Our target is a carrier domain-containing protein from an unclassified Mesorhizobium, possibly just one domain of it. Here is its sequence: MDTLDLLRSALLEECGVEPNTVASSTHLLNDLDIDSLDLLRASYRIERTCGVKLPVQQWIALEYGDAAVEKSPFLVEEVCRYIEGVMNEPPGEKKFGVLGKD

The site is a mostly helical surface, with exposed leucines and a tyrosine beside an acidic loop. Against it we had a 76-residue minibinder, which started out like this: PPPRRRRLRNYESPEEYRRDSLERAKRFVPEVADDPEALEDLYAIMDEMVRAAPGDPDLPEFRERLARLIERARAQ

This is the structural model for those sequences.
């Protein structure tokens, strides 16, 4: 599945966003009618689908913080780049907090 | 909470938004109960809402519930 299609599917299923409104230049918070909680829910669906944890709270801190960033972490192209970057990462301890159930 | 851009949901008041947000957050907990990072992300969203509405009677209680769930998930 294409990473853009993966994101579109999560946004449709969790947030009700029509996939054809989601393009590489789309800003997830400015251009779509969703809030941070909706986005967190979509990020969880993405994690379950492809194993990539999206650091949404860190992205919120960057977007609304004092740090100057060249590109918003909420641009779809940047989200897709992040996901693809993690999927190409060598195997390691990605989910240390999920060591098993007692 | 600050005004959002156009929303898929209409809220008549900040309190209605907080009640809906609390309901959505509670439904999310069982989906991520074994994921302490997801629970921490949810905690951060709820904590910001508590700070924005310090008189809300239900948000602080839910935030404390999340803290206990995070502790349990990480103690494993």
């Amino acid at each position: 599945m294409d990473t853009l299609d993966l994101l579109r599917s999560a946004l449709l299923e969790e947030c009700g966003v029509e996939p054809n409104t989601v393009a590489s230049s789309t800003h997830l918070l400015n251009d779509l009618d969703i809030d941070s909680l909706d986005l967190l829910r979509a990020s969880y669906r993405i994690e379950r689908t492809c194993g990539v944890k999206l650091p949404v709270q860190q992205w919120i801190a960057l977007e609304y913080g004092d740090a100057a960033v060249e590109k918003s972490p909420f641009l779809v192209e940047e989200v897709c780049r992040y996901i693809e970057g993690v999927m190409n990462e060598p195997p390691g301890e990605k989910k240390f907090g999920v060591l098993g159930k007692d | 909470p600050p005004p959002r851009r156009r929303r898929l949901r209409n809220y008549e008041s900040p309190e209605e938004y907080r009640r809906d947000s609390l309901e959505r957050a509670k439904r999310f907990v069982p989906e991520v109960a074994d994921d302490p990072e997801a629970l921490e992300d949810l905690y951060a969203i709820m904590d910001e809402m508590v700070r924005a509405a310090p008189g809300d009677p239900d948000l602080p209680e839910f935030r404390e519930r999340l803290a206990r769930l995070i502790e349990r998930a990480r103690a494993q």

Every structure and outcome I describe was computed, and none was measured at the bench.

In the starting model, the binder's first helix lay along the acidic stretch, at target D33 and D38. Its second helix crossed target L37, L40, R41 and Y44, and its third met target S36, L40, K53 and Q57. Each mutant was built on the best design so far and compared with it. Mutations always refer to the binder.

The first mutant carried R24H and F28W, both in helix 2. Binder R24 had made salt bridges to target D35 and D38 and touched L37, while F28 had rested on target L40, R41 and Y44. When the pair was modeled, the complex was about as stable as before, so the starting design stayed. The binder shifted, with H24 on target R41 and W28 keeping the phenylalanine's partners. New contacts near the binder's N-terminus may have offset the lost salt bridges.

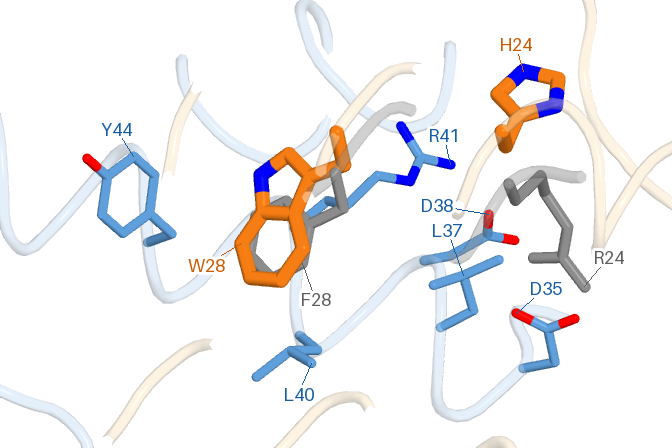
R24H and F28W near target D35, D38, R41 and Y44, with old side chains gray, new ones orange and the target blue. These views use one predicted model apiece and draw its polar contacts as dashes; only those that persist from model to model count as bonds in the text.

Next came A25Q and F28Y. Binder A25 had only grazed target L37, a turn away from F28 on its patch. This binder was predicted to bind far less readily. In a shifted pose, Q25 leaned on target L37, and Y28 kept target R41 but lost L40 and Y44. Perhaps the added polar groups suited this greasy surface poorly.

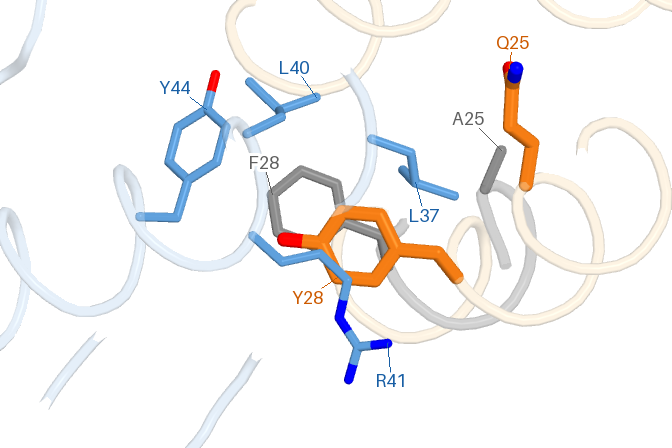
A25Q and F28Y with target L37, L40, R41 and Y44.

Now take L42Y with Q76K. Binder L42, in helix 3, had sat against target L40, while the terminal Q76 had no lasting contact. If these went in, the prediction said, binding would weaken greatly. The binder could not be placed reliably, so I can only suspect that tyrosine crowded the leucine's spot.

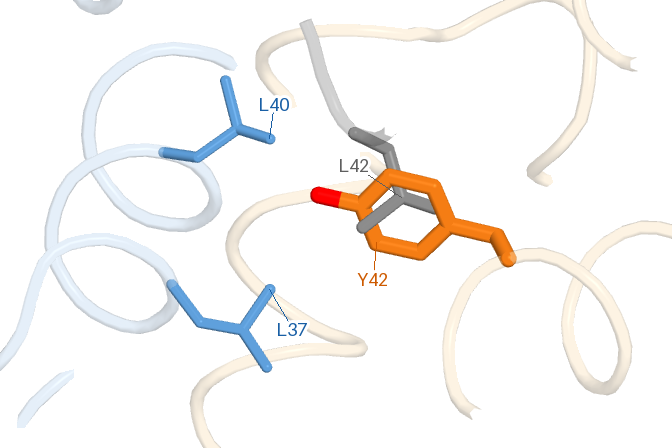
L42Y laid onto the earlier pose, with target L37 and L40.

R6L and E37K changed helices 1 and 3, where the old residues had brushed target D33 and K53, respectively. What they did to predicted binding was leave it about as it was, and neither was kept. L6 had no stable partner, and K37 skimmed target Y44 and K53. Such marginal contacts probably offered little to lose.

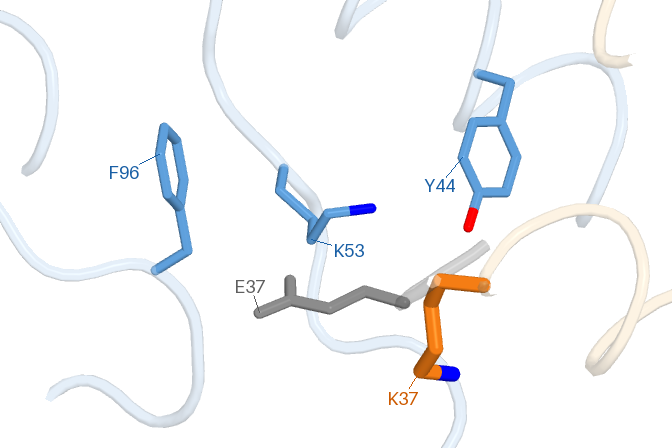
E37K with target Y44, K53 and F96.

Then came R7F and A44S. Binder R7 had leaned on target D33, and A44 on target Q57. This variant was classed as preserving predicted affinity, and was set aside. The pose moved, F7 only grazed target D33, and S44 let go. Binder R6 gained a hydrogen bond to the backbone of target N30, which may have compensated.

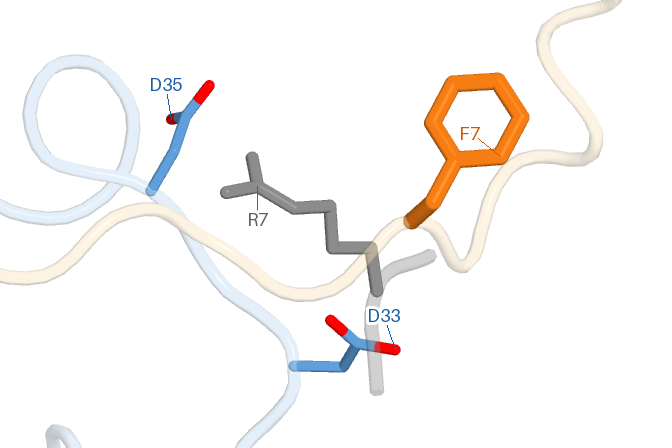
R7F with target D33 and D35.

What about R4Y and A38G? Binder R4, in the opening loop, had no regular partner, and A38, in helix 3, had just reached target L40. The modeled complex was about equally stable, and the starting design remained. Y4 brushed target D35, G38 lost touch, and the shifted pose brought binder R7 onto target I34 and D35. Neither old side chain seemed essential.

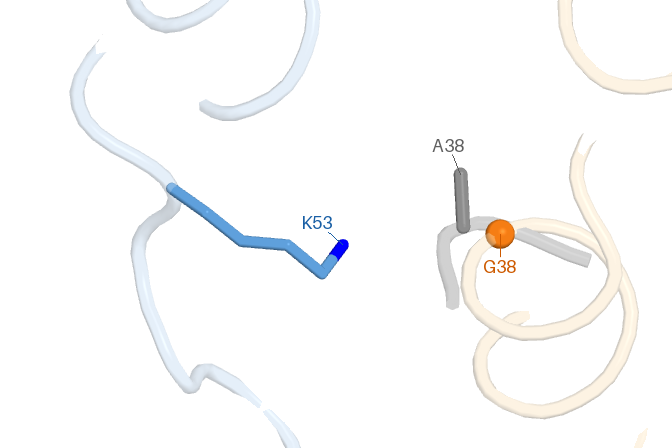
A38G with target K53.

Another mutant combined D35T and L42F. The binder's own D35, in a loop, had sat near the like charge of target E47, and L42 on target L40. The result was expected to bind much less readily. T35 made no lasting contact, and F42 spread over target L37, L40 and R41. The binder moved, and its R24 lost target D35 and L37. The larger ring may have disturbed the fit even while touching more.

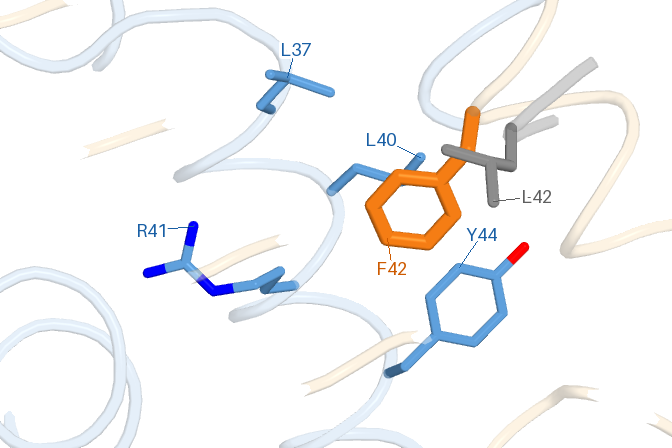
L42F with target L37, L40, R41 and Y44.

I45R came with A73E. Binder I45, in helix 3, had nestled against target S36 and L40, while A73, in helix 4, was off the interface. With these introduced, binding was forecast to fall sharply. No dependable pose emerged. Plausibly, a long charged side chain could not fill in for a compact hydrophobic one.

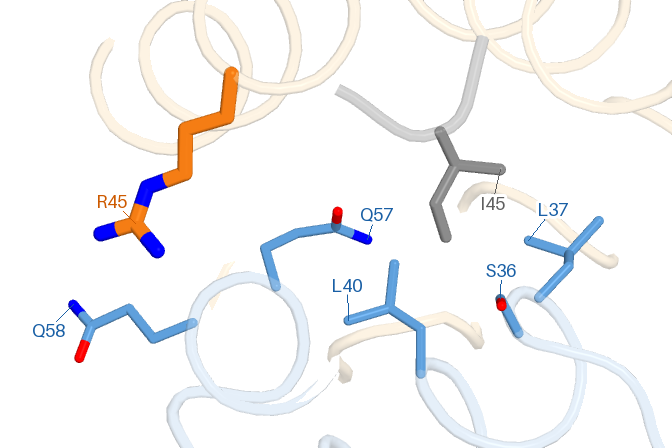
I45R laid onto the earlier pose, with target S36, L40 and Q57.

E31L and I45H changed that same isoleucine along with binder E31, in helix 2, which had a backbone hydrogen bond to target Y44. Their computed effect on binding was to weaken it greatly. L31 kept that bond and packed against the tyrosine. In the shifted pose, H45 hydrogen-bonded to target S36 and touched L37, but left L40. Uncovering that leucine may have cost more than the new contacts returned.

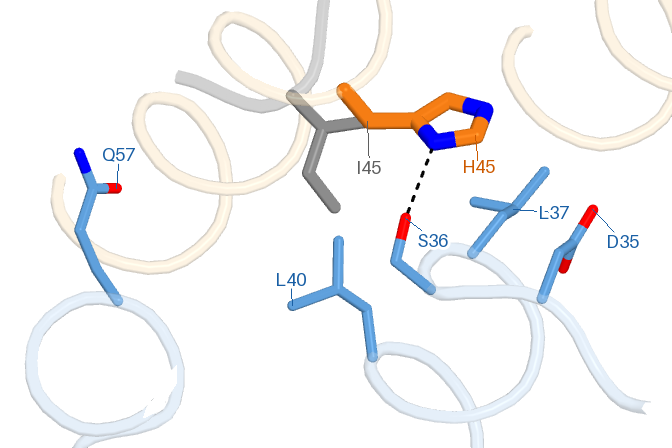
I45H with target S36, L37 and L40.

Consider L8R and R63L. Binder L8, in helix 1, had held target D33 through packing and a backbone hydrogen bond, while R63, in helix 4, had no steady partner. The prediction marked this variant as affinity-lowering. The binder shifted, R8 lay on target D35 without a salt bridge, and L63 stayed clear. Losing the hold on target D33 may have mattered in this pose.

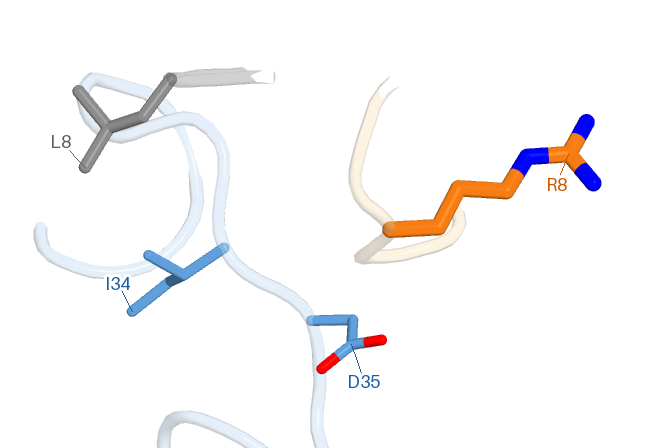
L8R with target I34 and D35, the old binder laid onto the new pose.

D35S and L42N returned to the binder residues near target E47 and L40. When they were modeled, the complex was severely destabilized, with no trustworthy pose to inspect. Asparagine is close to leucine in size but polar, so it was probably a poor partner for target L40, although the loop mutation could have contributed.

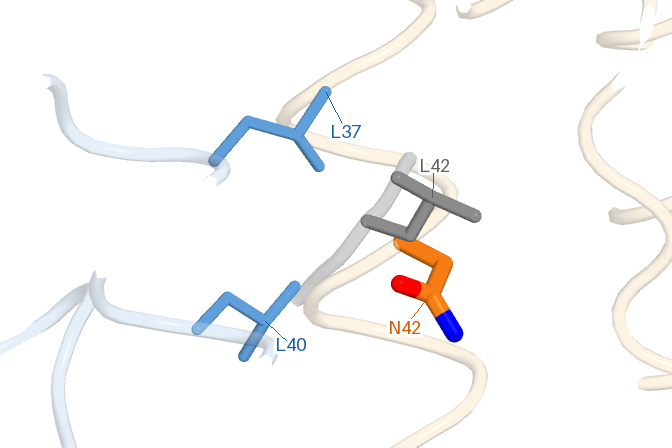
L42N laid onto the earlier pose, with target L37 and L40.

I45A and A73V shortened the side chain on target S36 and L40 and enlarged one away from the interface. The binder was now predicted to engage far less readily. Its pose changed, A45 merely grazed target Q57, and V73 found no partner. Alanine was probably too small to cover what isoleucine had.

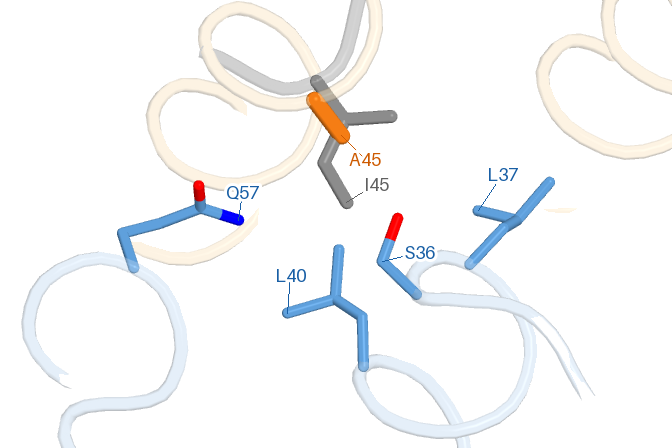
I45A with target S36, L37, L40 and Q57.

Then we had R5S and E31R. Binder R5, in the opening loop, had brushed target D33, and E31 had its backbone bond to target Y44. With these in place, binding was expected to improve, and this became the best design so far. In a shifted pose, S5 hydrogen-bonded to the backbone of target I34 and packed against target D35, while binder R6 engaged target N30 and D31. R31 kept the backbone bond and formed a salt bridge with target E14, despite the target's R41 and R45 nearby. Either that bridge or the reseated N-terminus could explain the gain.

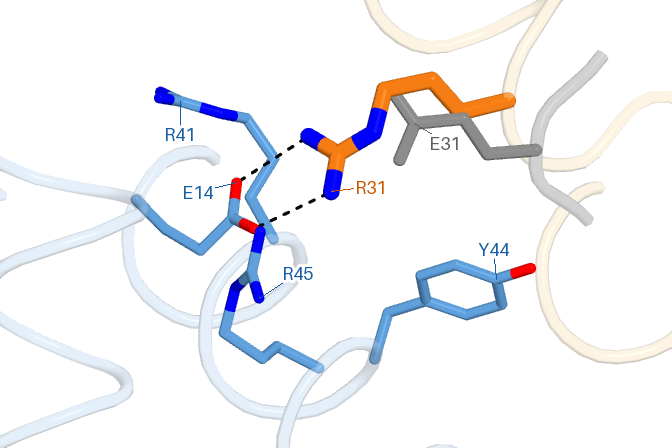
E31R with target E14, R41, Y44 and R45.

Onto that design went E12A and V32I. Binder E12, in a loop, had no lasting contact, and V32, in helix 2, had rested on target Y44. What they did to predicted binding was strengthen it, and both were carried forward. A12 stayed clear and I32 stayed on the tyrosine, now joined by binder A38, while binder P2 reached target Y64. Isoleucine's extra carbon may have tightened the packing, though it was never tested alone.

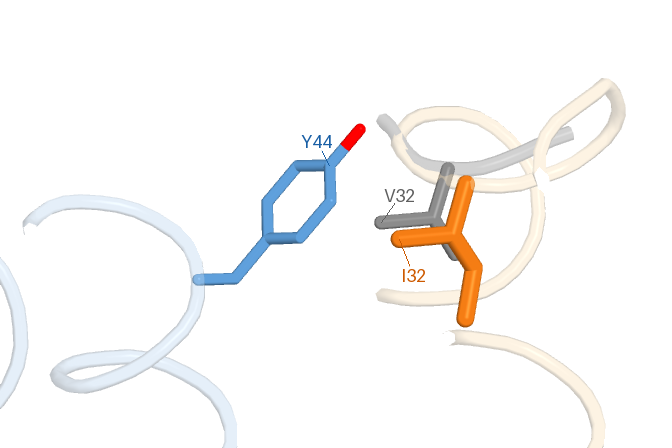
V32I with target Y44.

R6V and R7Q replaced neighboring arginines in helix 1. By now R6 lay along target N30 through D33, with hydrogen bonds to the backbone and a salt bridge to D33. R7 lay on target I34, D35 and D38, bridging to D38. The variant came out as affinity-preserving in the prediction, and was not kept. Yet neither new residue held a steady contact, so the contacts don't explain this result.

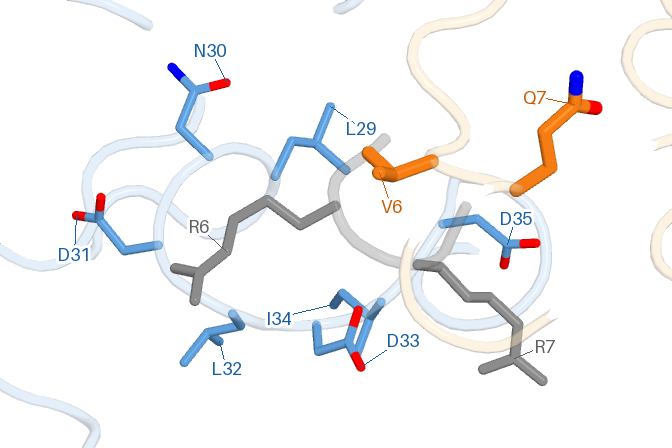
R6V and R7Q with target L29 through D35.

R7L and R31K changed the same R7, together with the binder arginine that bridged to target E14. Once they were modeled, the complex was less stable. L7 rested on target D33, I34 and D35, K31 kept only the backbone bond, and binder P2 left target Y64. Since losing R7 had been tolerated before, I suspect the shorter lysine's failure to reach target E14, but the effects were not separated.

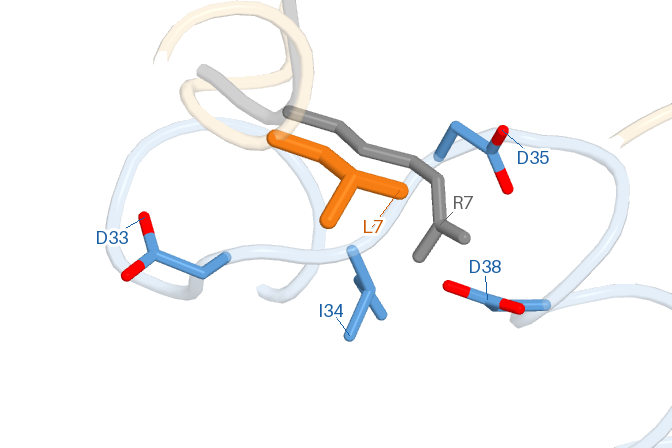
R7L with target D33, I34, D35 and D38.

S5P and D35E both fell in loops. Binder S5 had bonded to the backbone of target I34 and touched target D35, and binder D35 still sat near target E47. This mutant was predicted to bind less readily. P5 lost contact, E35 grazed target Y44, and binder R7 and A38 lost some packing. Proline cannot donate a hydrogen bond and stiffens the chain, which may have unseated the N-terminal segment.

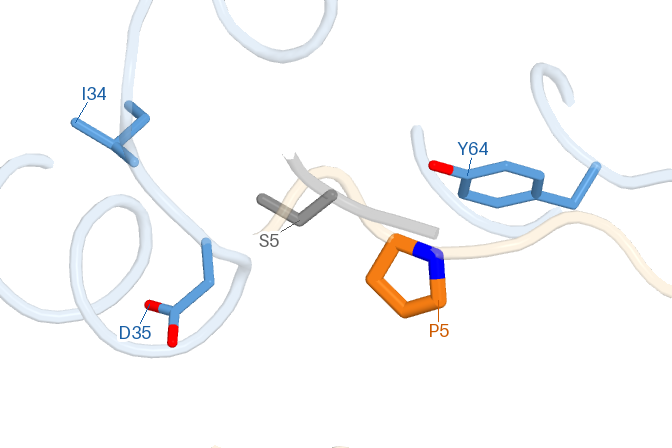
S5P with target I34, D35 and Y64.

Now take L8E and R65F, in helices 1 and 4. In the best design so far, neither old residue had a steady contact with the target. If these were introduced, the model said, binding would improve, and both were kept. Neither new residue had a steady contact either, and the only addition was binder R7 approaching the like charge of target R41. The contacts offer no explanation for the gain.

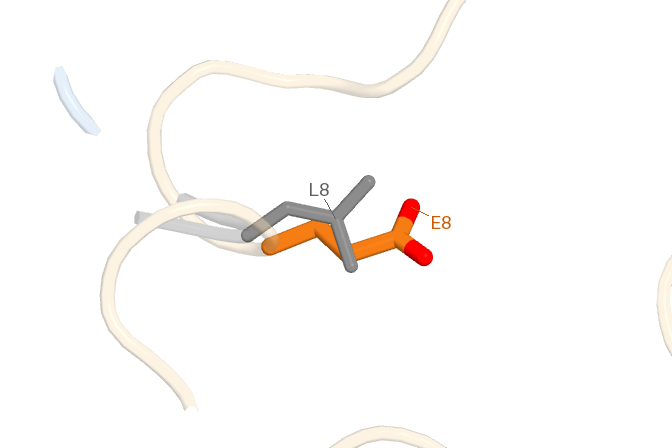
L8E, with no target residue close enough to be drawn.

That mutant was the best overall. It carried R5S, L8E, E12A, E31R, V32I and R65F, and was predicted to bind far better than the start, with a confidently modeled interface. Here is its sequence: PPPRSRRERNYASPEEYRRDSLERAKRFVPRIADDPEALEDLYAIMDEMVRAAPGDPDLPEFREFLARLIERARAQ

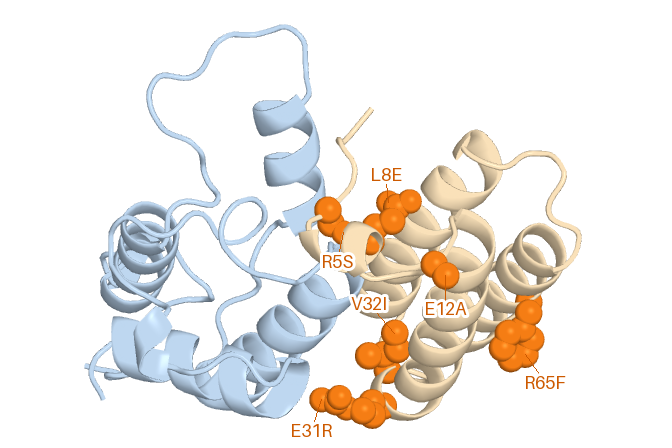
The whole final complex, target pale blue and binder pale orange, with side chains that differ from the start as orange spheres.

So what does this target want? Above all, the predictions favored a closely fitted hydrophobic center, with binder L42 and I45 on target L40 and an aromatic residue at 28 spanning target L40, R41 and Y44. Phenylalanine served there, and tryptophan was tolerated. The favored designs also had isoleucine at 32 against target Y44, arginine at 31 reaching target E14, and serine at 5 beside the acidic loop. Binder R6, R7 and R24 paired with the target's aspartates, but each could be replaced in some mutant with little predicted cost.

As for what to avoid, the predictions went strongly against mutants with an aromatic or polar residue at binder position 42, with arginine, histidine or alanine at 45, or with tyrosine at 28 alongside glutamine at 25. They also disfavored those with proline at 5, arginine at 8 or lysine at 31. Because mutations always came in pairs, these assignments are inferences. The most consistent of them is to keep leucine and isoleucine over target L40, and to look for gains around that center.